Researcher: The target is DdrOC, an HTH-type transcriptional regulator from Bacteroidales, possibly just one domain of it. Its site combines the edge of a β-strand with neighbouring helices, and the binder is a 68-residue miniprotein.

Target: MSKELANRVKEICSEKGLQMKDLAAIMNVKPESLSRTLNGNPQLSSLENIAKALNIGIADLFADKVENNIIFSSTTPNSLTSIIVYKDKTYIANTLNELLSHVRMICDE

Starting binder: SNVVVEADGLEVSLEMEMREGKVLARLTVEGEEFILYMRSKKPMSDEEMRMIVLIVVEMILRYYRRRQ

The predicted pose of the binder on its target:
Amino acid sequence: MSKELANRVKEICSEKGLQMKDLAAIMNVKPESLSRTLNGNPQLSSLENIAKALNIGIADLFADKVENNIIFSSTTPNSLTSIIVYKDKTYIANTLNELLSHVRMICDE
Amino acid sequence: SNVVVEADGLEVSLEMEMREGKVLARLTVEGEEFILYMRSKKPMSDEEMRMIVLIVVEMILRYYRRRQ
């Protein structure tokens, strides 16, 4: 089953004992504004604000499972694999977190 | 397909092809080329895959904007 961003945020909130209204309050936005963001095409800054409010990384918004649910599958690989090619170097990532780490490293040098 | 990205004075080109859980994206920023290939083993919508690509692109563009 494909997961939308809104469903993923609800899962994370539930695991942290939060309702969506609580997340909106942490972000200092109206619940309907948060809903519109989650169901639309959010900008990177919006995703960063959501992740910060939930105390997670941006990659966790797209992960297969919330980390709290990984207790029984500590070696389960992420469902996303990626490759970046830059200046004839190849960077392989098996998780979104790895991909974003590679991007940060490339952009720093 | 070619996607136009506004970049406040940066020379940017993004080409992106998506099909069946795979994405190939070619980003050129100020003459430097980044190629991103992604494959999802679980059902992931084209919209989610596109969003991840745009996150990566925006991270790269932020870096170039700071250098101007």

Modeller: All structures and binding effects here are computed rather than measured. The starting binder's third strand pairs with target Thr81, Ile83 and Val85, while its helix lies against a largely hydrophobic surface including target Leu44, Phe62 and Val103.

Researcher: How would binding shift if the binder took on Arg39Ala?

Modeller: It would probably not shift. This third-strand position hydrogen-bonds to target Thr81 through its backbone, which alanine can do too. The binder repositions, bringing its Glu17 to target Leu44 and its Arg19 to target Glu48, but the starting design remains the running best.

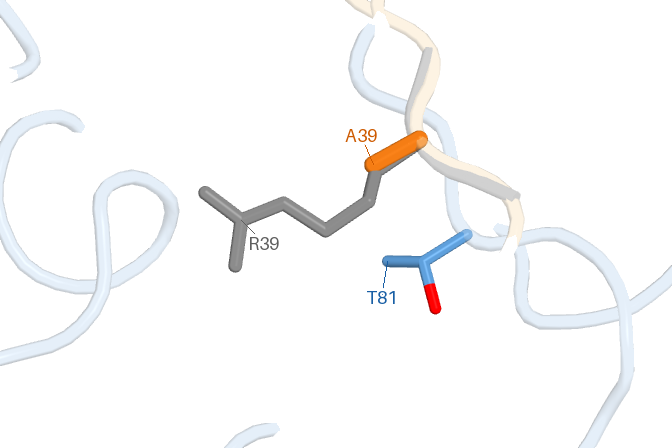
Arg39Ala beside target Thr81, with the old binder overlaid on the new pose; old side chains are gray, new ones orange and target residues blue. In every panel, a dashed line is a polar contact in that particular model; the text goes by what most predictions agree on, which may be fewer bonds.

Researcher: Is Val5Glu with Ile55Gln an upgrade over the running best?

Modeller: No, it's predicted to be a sideways move. Binder loop position 5 has no steady target contact either way. In the helix, Ile55 rests against target Leu44, Leu47 and Phe62, whereas glutamine meets target Leu100 in a shifted pose. The contacts don't explain why that loss is tolerated.

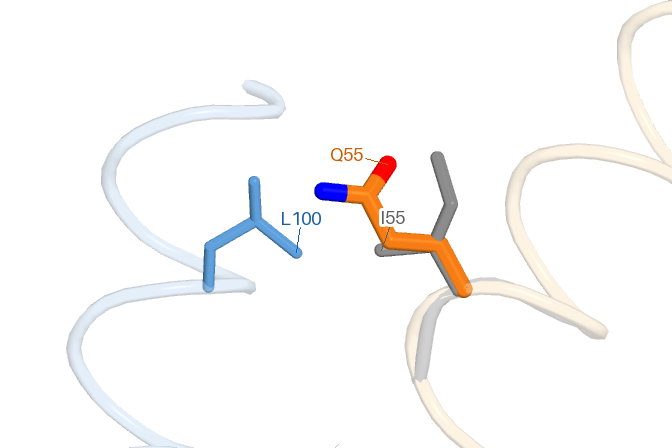
Ile55Gln beside target Leu100, with the old binder overlaid on the new pose.

Researcher: How would you characterise the impact of Arg39Tyr on the bound state?

Modeller: Its predicted stability is about the same. The backbone bond to target Thr81 persists, and the binder moves so that its Glu17 and Arg19 gain the same partners as with alanine.

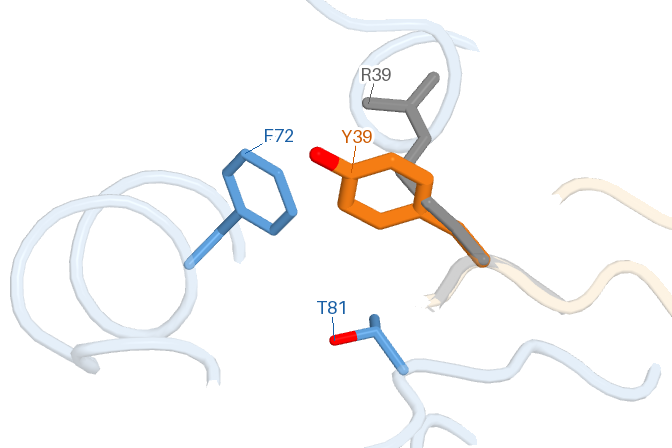
Arg39Tyr near target Phe72 and Thr81, with the old binder overlaid on the new pose.

Researcher: Judge the variant with Lys41His, Ile52Met and Glu58Ile: does binding drop?

Modeller: Yes, predicted binding drops. Beforehand, the binder's Lys41 backbone bonds to target Ser79, its Ile52 sits against target Phe62 and Leu96, and its Glu58 touches target Leu44. The variant cannot be placed reliably, so its contacts are unknown and no single change takes the blame.

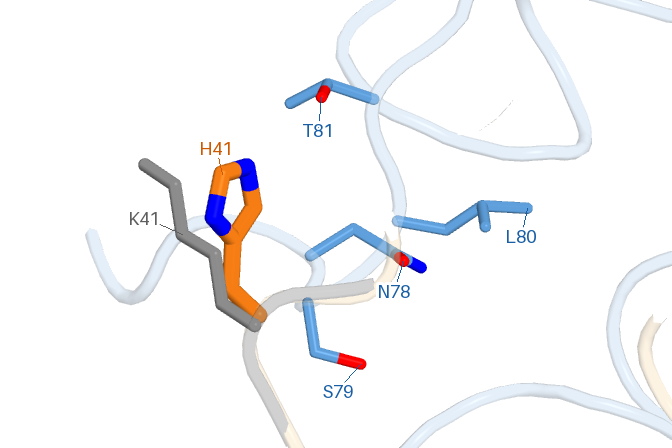
Lys41His overlaid on the earlier pose, near target Asn78, Ser79, Leu80 and Thr81.

Researcher: How would binding shift with Arg39Val?

Modeller: It would probably stay level. The pose moves, but the bond to target Thr81 survives. Small, aromatic and branched replacements all fare alike, suggesting that binder position 39 contributes mainly its backbone.

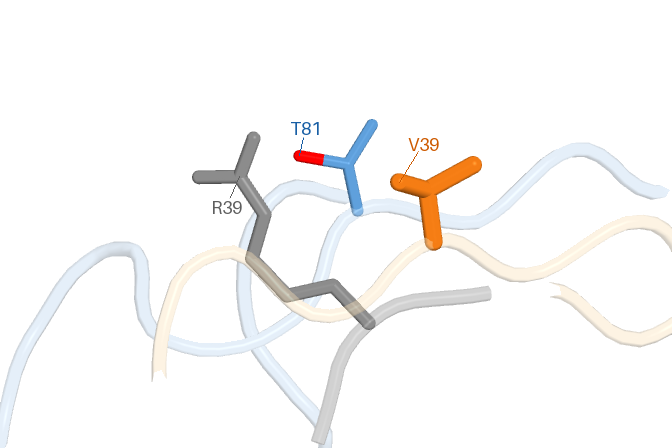
Arg39Val beside target Thr81.

Researcher: Is Ala7Ile with Ile35Val an upgrade for binding?

Modeller: No, it's a predicted downgrade. Binder loop position 7 makes no lasting target contact before or after. Strand position 35 keeps its backbone bond to target Val85 and, as the binder shifts, also touches target Leu44, while binder Met59 reaches target Leu100. These added contacts don't explain the decline.

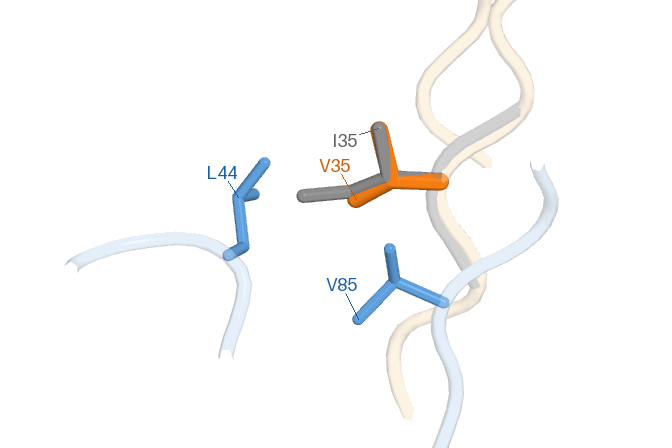
Ile35Val near target Leu44 and Val85, with the old binder overlaid on the new pose.

Researcher: What impact do Tyr37Leu, Lys41Leu and Lys42Arg have on the bound state?

Modeller: It is predicted to be stabilised, and this becomes the running best. Binder Leu37 keeps the backbone bond to target Ile83 but loses tyrosine's packing there. In the following loop, Leu41 adds packing to its backbone bond with target Ser79, and Arg42 retains lysine's contact with that serine and salt bridge with target Asp64. Binder Ser45 also gains a hydrogen bond to target Glu4, and binder Ile52 meets target Leu80. A snugger loop may help, but the trial isolates none of the changes.

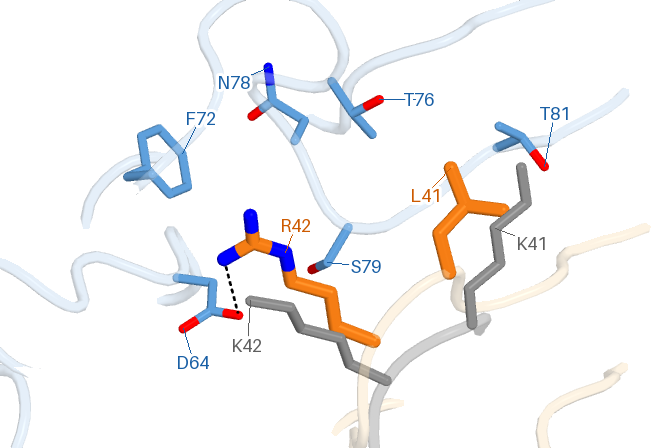
Lys42Arg and Lys41Leu among target residues including Asp64, Asn78 and Ser79.

Researcher: Judge Arg42Tyr with Met59Lys: does binding drop?

Modeller: Yes, predicted binding drops sharply, and no dependable pose emerges. Tyrosine cannot form arginine's salt bridge with target Asp64, and lysine puts a charge where the binder's methionine lies against target Val103 and Arg104. Either could be costly.

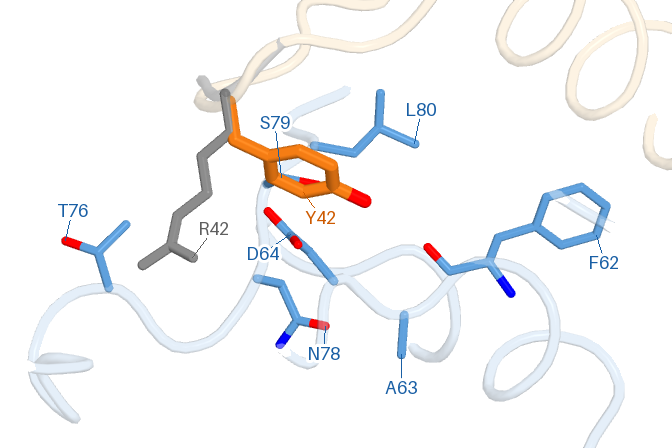
Arg42Tyr overlaid on the earlier pose, near target residues including Phe62, Asp64 and Ser79.

Researcher: How would binding shift if the binder took on Glu48Gln?

Modeller: It would probably strengthen, and the change joins the running best. The binder's helical Glu48 touches target Phe62 but sits close to target Glu4, another negative charge. Glutamine, similar in size but neutral, settles against that glutamate instead. Relief of repulsion is the likely reason.

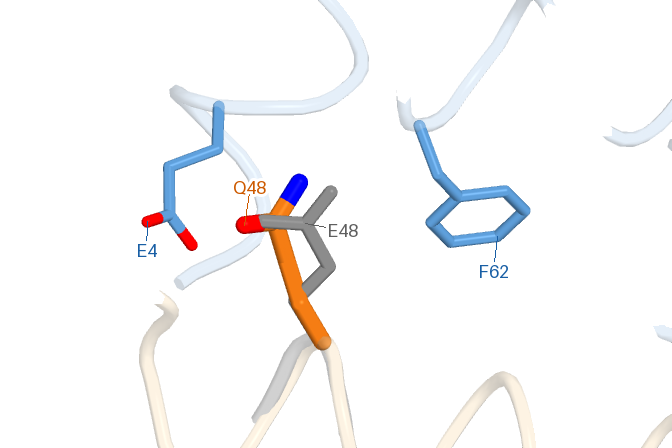
Glu48Gln beside target Glu4 and Phe62.

Researcher: Is the reversal Leu41Lys an upgrade over the running best?

Modeller: No, it's a sideways move in the predictions, so Leu41 stays. Lysine keeps the backbone bond to target Ser79 and loses the packing, which suggests that this packing matters little by itself.

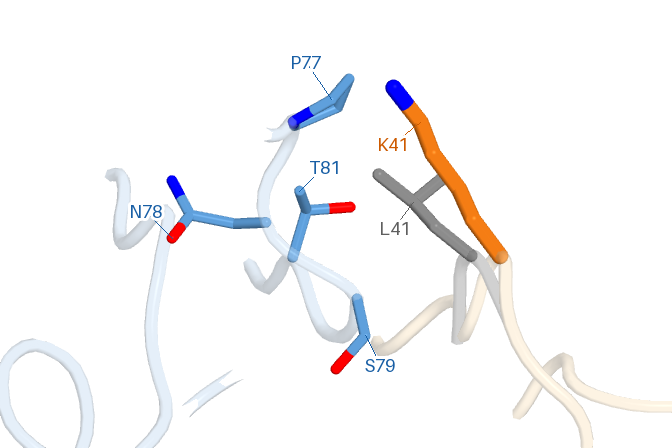
Leu41Lys near target Pro77, Asn78, Ser79 and Thr81.

Researcher: How would you characterise the impact of Phe34Tyr, Leu41Thr and Glu58Val?

Modeller: The modelled bound state is greatly destabilised. Binder position 34 still rests on target Tyr86, and binder Thr41 adds hydrogen bonds to the backbone of target Asn78 and Ser79. Binder position 58 leaves target Leu44 for target Ile58 and Phe62. The shifted pose brings other new contacts, but binder Ser45 and Gln48 lose target Glu4, and binder Ile52 loses target Phe62. The rearrangement may cost more than it gains.

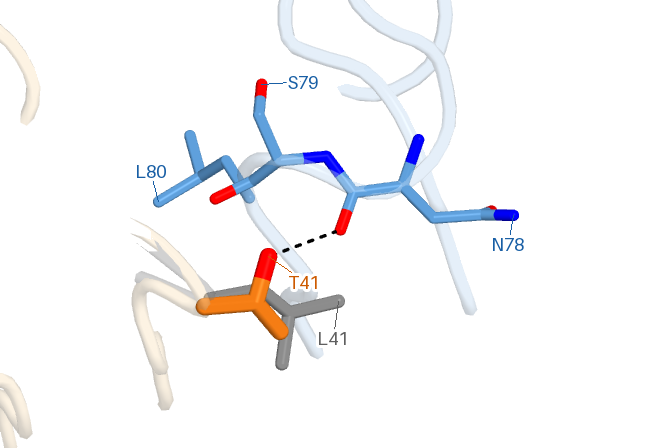
Leu41Thr near target Asn78, Ser79 and Leu80, with the old binder overlaid on the new pose.

Researcher: Judge Leu41Gln with Tyr63Trp: does binding drop?

Modeller: No, it's expected to hold steady, and neither change is kept. Binder Gln41 preserves the backbone bond to target Ser79 while its packing moves to target Asn78. In the helix, tryptophan covers target Cys107 as tyrosine does, one aromatic ring system standing in for another.

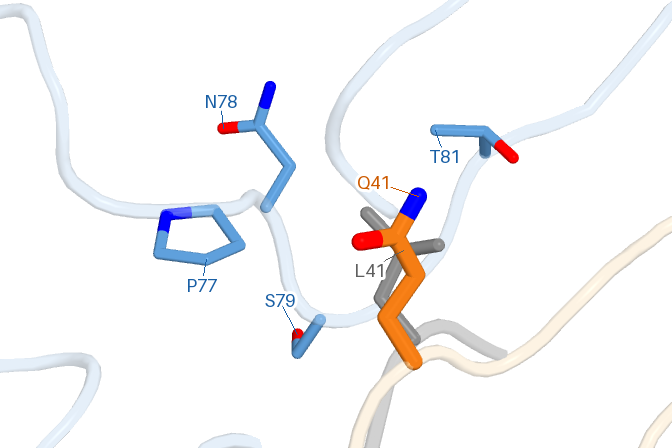
Leu41Gln near target Pro77, Asn78, Ser79 and Thr81.

Researcher: How would binding shift with Tyr64Ile?

Modeller: It would probably not shift, so tyrosine stays. This residue late in the binder's helix only grazes target Tyr86, and isoleucine finds no steady partner. Among the knock-on effects, binder Arg66 gains a hydrogen bond to target Cys107 while binder Glu32 loses its salt bridge with target Lys87, so gains and losses may cancel.

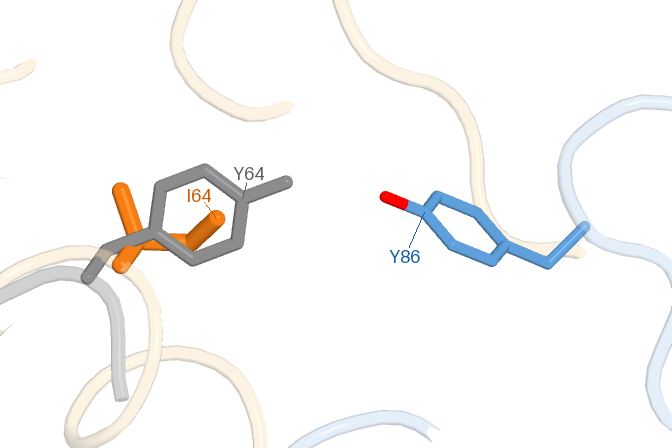
Tyr64Ile near target Tyr86.

Researcher: Is Ile35Val with Ile60Val an upgrade for binding?

Modeller: Yes, it's a predicted upgrade, and both enter the running best. Binder Val35 keeps the backbone bond to target Val85. Binder Ile60 presses against target Cys107, whereas valine only brushes it and target Val103. Binder Phe34 gains contact with target Ile84, and binder Tyr64 and Arg66 hydrogen-bond to target Tyr86 and the Cys107 backbone respectively, though binder Val56 loses target Leu99. Smaller side chains may let their neighbours settle. Ile35Val also appears in the unfavourable pairing with Ala7Ile, so its own effect is unresolved.

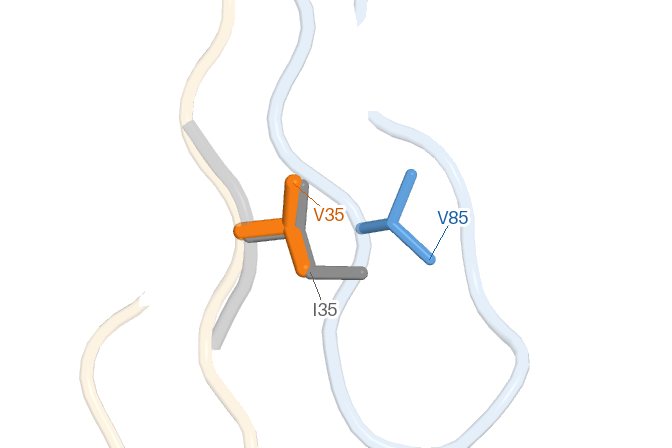
Ile35Val beside target Val85.

Researcher: What impact does Glu47Phe have on the bound state?

Modeller: It is predicted to be strongly destabilised. Glu47, early in the binder's helix, lies against target Ser2, while phenylalanine meets target Met1 and Leu5. Binder Arg42 loses the hydrogen bonds it makes to target Phe62 and Ser79 in the running best, and binder Gln48 leaves target Glu4. The bulky ring may disturb the nearby loop's fit.

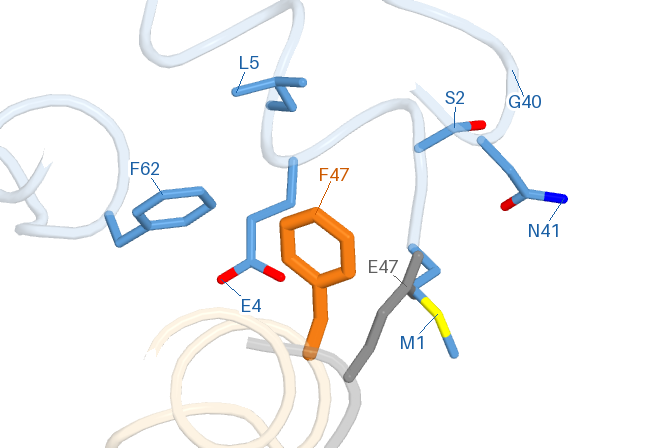
Glu47Phe among target residues including Met1, Ser2, Glu4 and Leu5.

Researcher: Judge Glu33Leu, Gln48Leu and Glu58His together: does binding drop?

Modeller: Yes, predicted binding drops steeply. Binder strand position 33 only skims the target either way. Binder Leu48 hardly reaches target Glu4, and binder His58 trades contact with target Leu44 for a hydrogen bond to target Glu48. Binder Arg42 again loses its bonds to target Phe62 and Ser79, and binder Met51 leaves target Pro42. The effects of the three changes can't be separated.

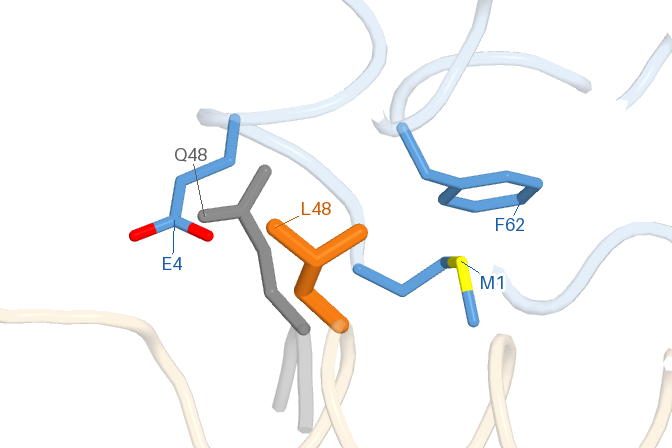
Gln48Leu near target Met1, Glu4 and Phe62.

Researcher: How would binding shift with Glu47Phe and Leu54Met?

Modeller: It would likely weaken greatly. Binder helix position 54 has no consistent target contact as either residue. The phenylalanine keeps target Ser2 and adds target Met1, but binder Arg42 loses its hydrogen bond to target Ser79.

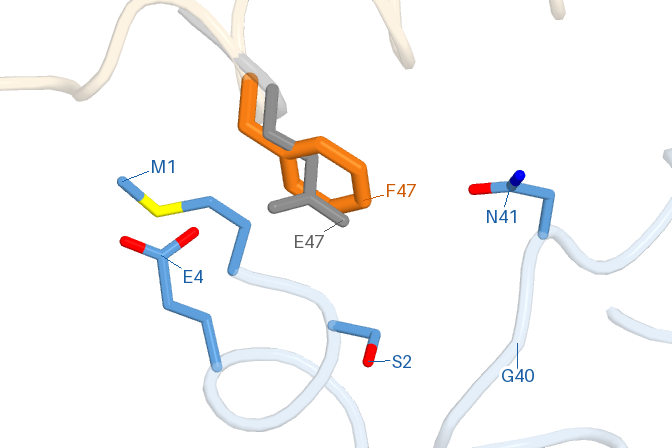
Glu47Phe near target Met1, Ser2, Glu4, Gly40 and Asn41.

Researcher: Is Val5Glu with Glu47Phe an upgrade over the running best?

Modeller: No, it's a large predicted downgrade. Binder position 5 still has no steady partner, and the ring makes only glancing contact with target Ser2, Glu4 and Leu5. Binder Arg42 loses its bond to target Phe62, and binder Ile52 its packing there. Since Glu47Phe is damaging alone, it probably drives the decline in both pairings.

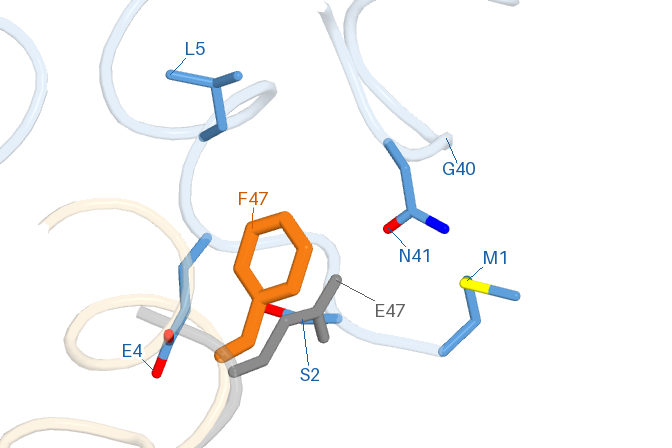
Glu47Phe among target residues including Ser2, Glu4 and Leu5.

Researcher: Which design is best overall?

Modeller: The one carrying Ile35Val, Tyr37Leu, Lys41Leu, Lys42Arg, Glu48Gln and Ile60Val. It is predicted to bind far better than the start, with a confidently modelled interface.

Final binder: SNVVVEADGLEVSLEMEMREGKVLARLTVEGEEFVLLMRSLRPMSDEQMRMIVLIVVEMVLRYYRRRQ

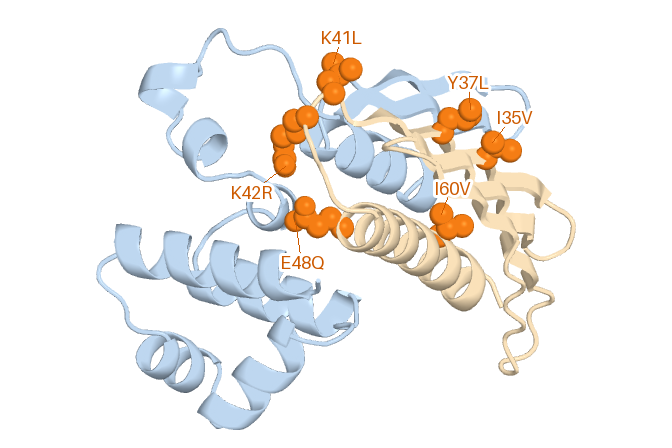
The final complex, with the target pale blue, the binder pale orange and side chains that differ from the start as orange spheres.

Researcher: What does this target want from a binder?

Modeller: The predictions favor a strand and loop whose positions 35, 37, 39 and 41 pair through the backbone with target Val85, Ile83, Thr81 and Ser79. Binder positions 39 and 41 accept varied side chains. Hydrophobic binder residues cover the adjoining surface: Phe34, Leu36 and Met38 from the strand, and Met51, Ile52, Ile55, Val56 and Met59 from the helix, although glutamine is tolerated at 55. Valines at 35 and 60 are favored as a pair, and either tyrosine or tryptophan serves at 63.

Around that core, they favor a positive residue at binder position 42, where arginine in the final design forms a salt bridge with target Glu67 and hydrogen bonds to target Phe62 and Ser79. They also favor neutral, polar glutamine at binder position 48, facing target Glu4. The clearest things to avoid are a negative charge there and phenylalanine in place of binder Glu47. Keeping binder Glu58 and Met59 also looks prudent: every variant replacing either is predicted to bind less well, though always alongside other changes.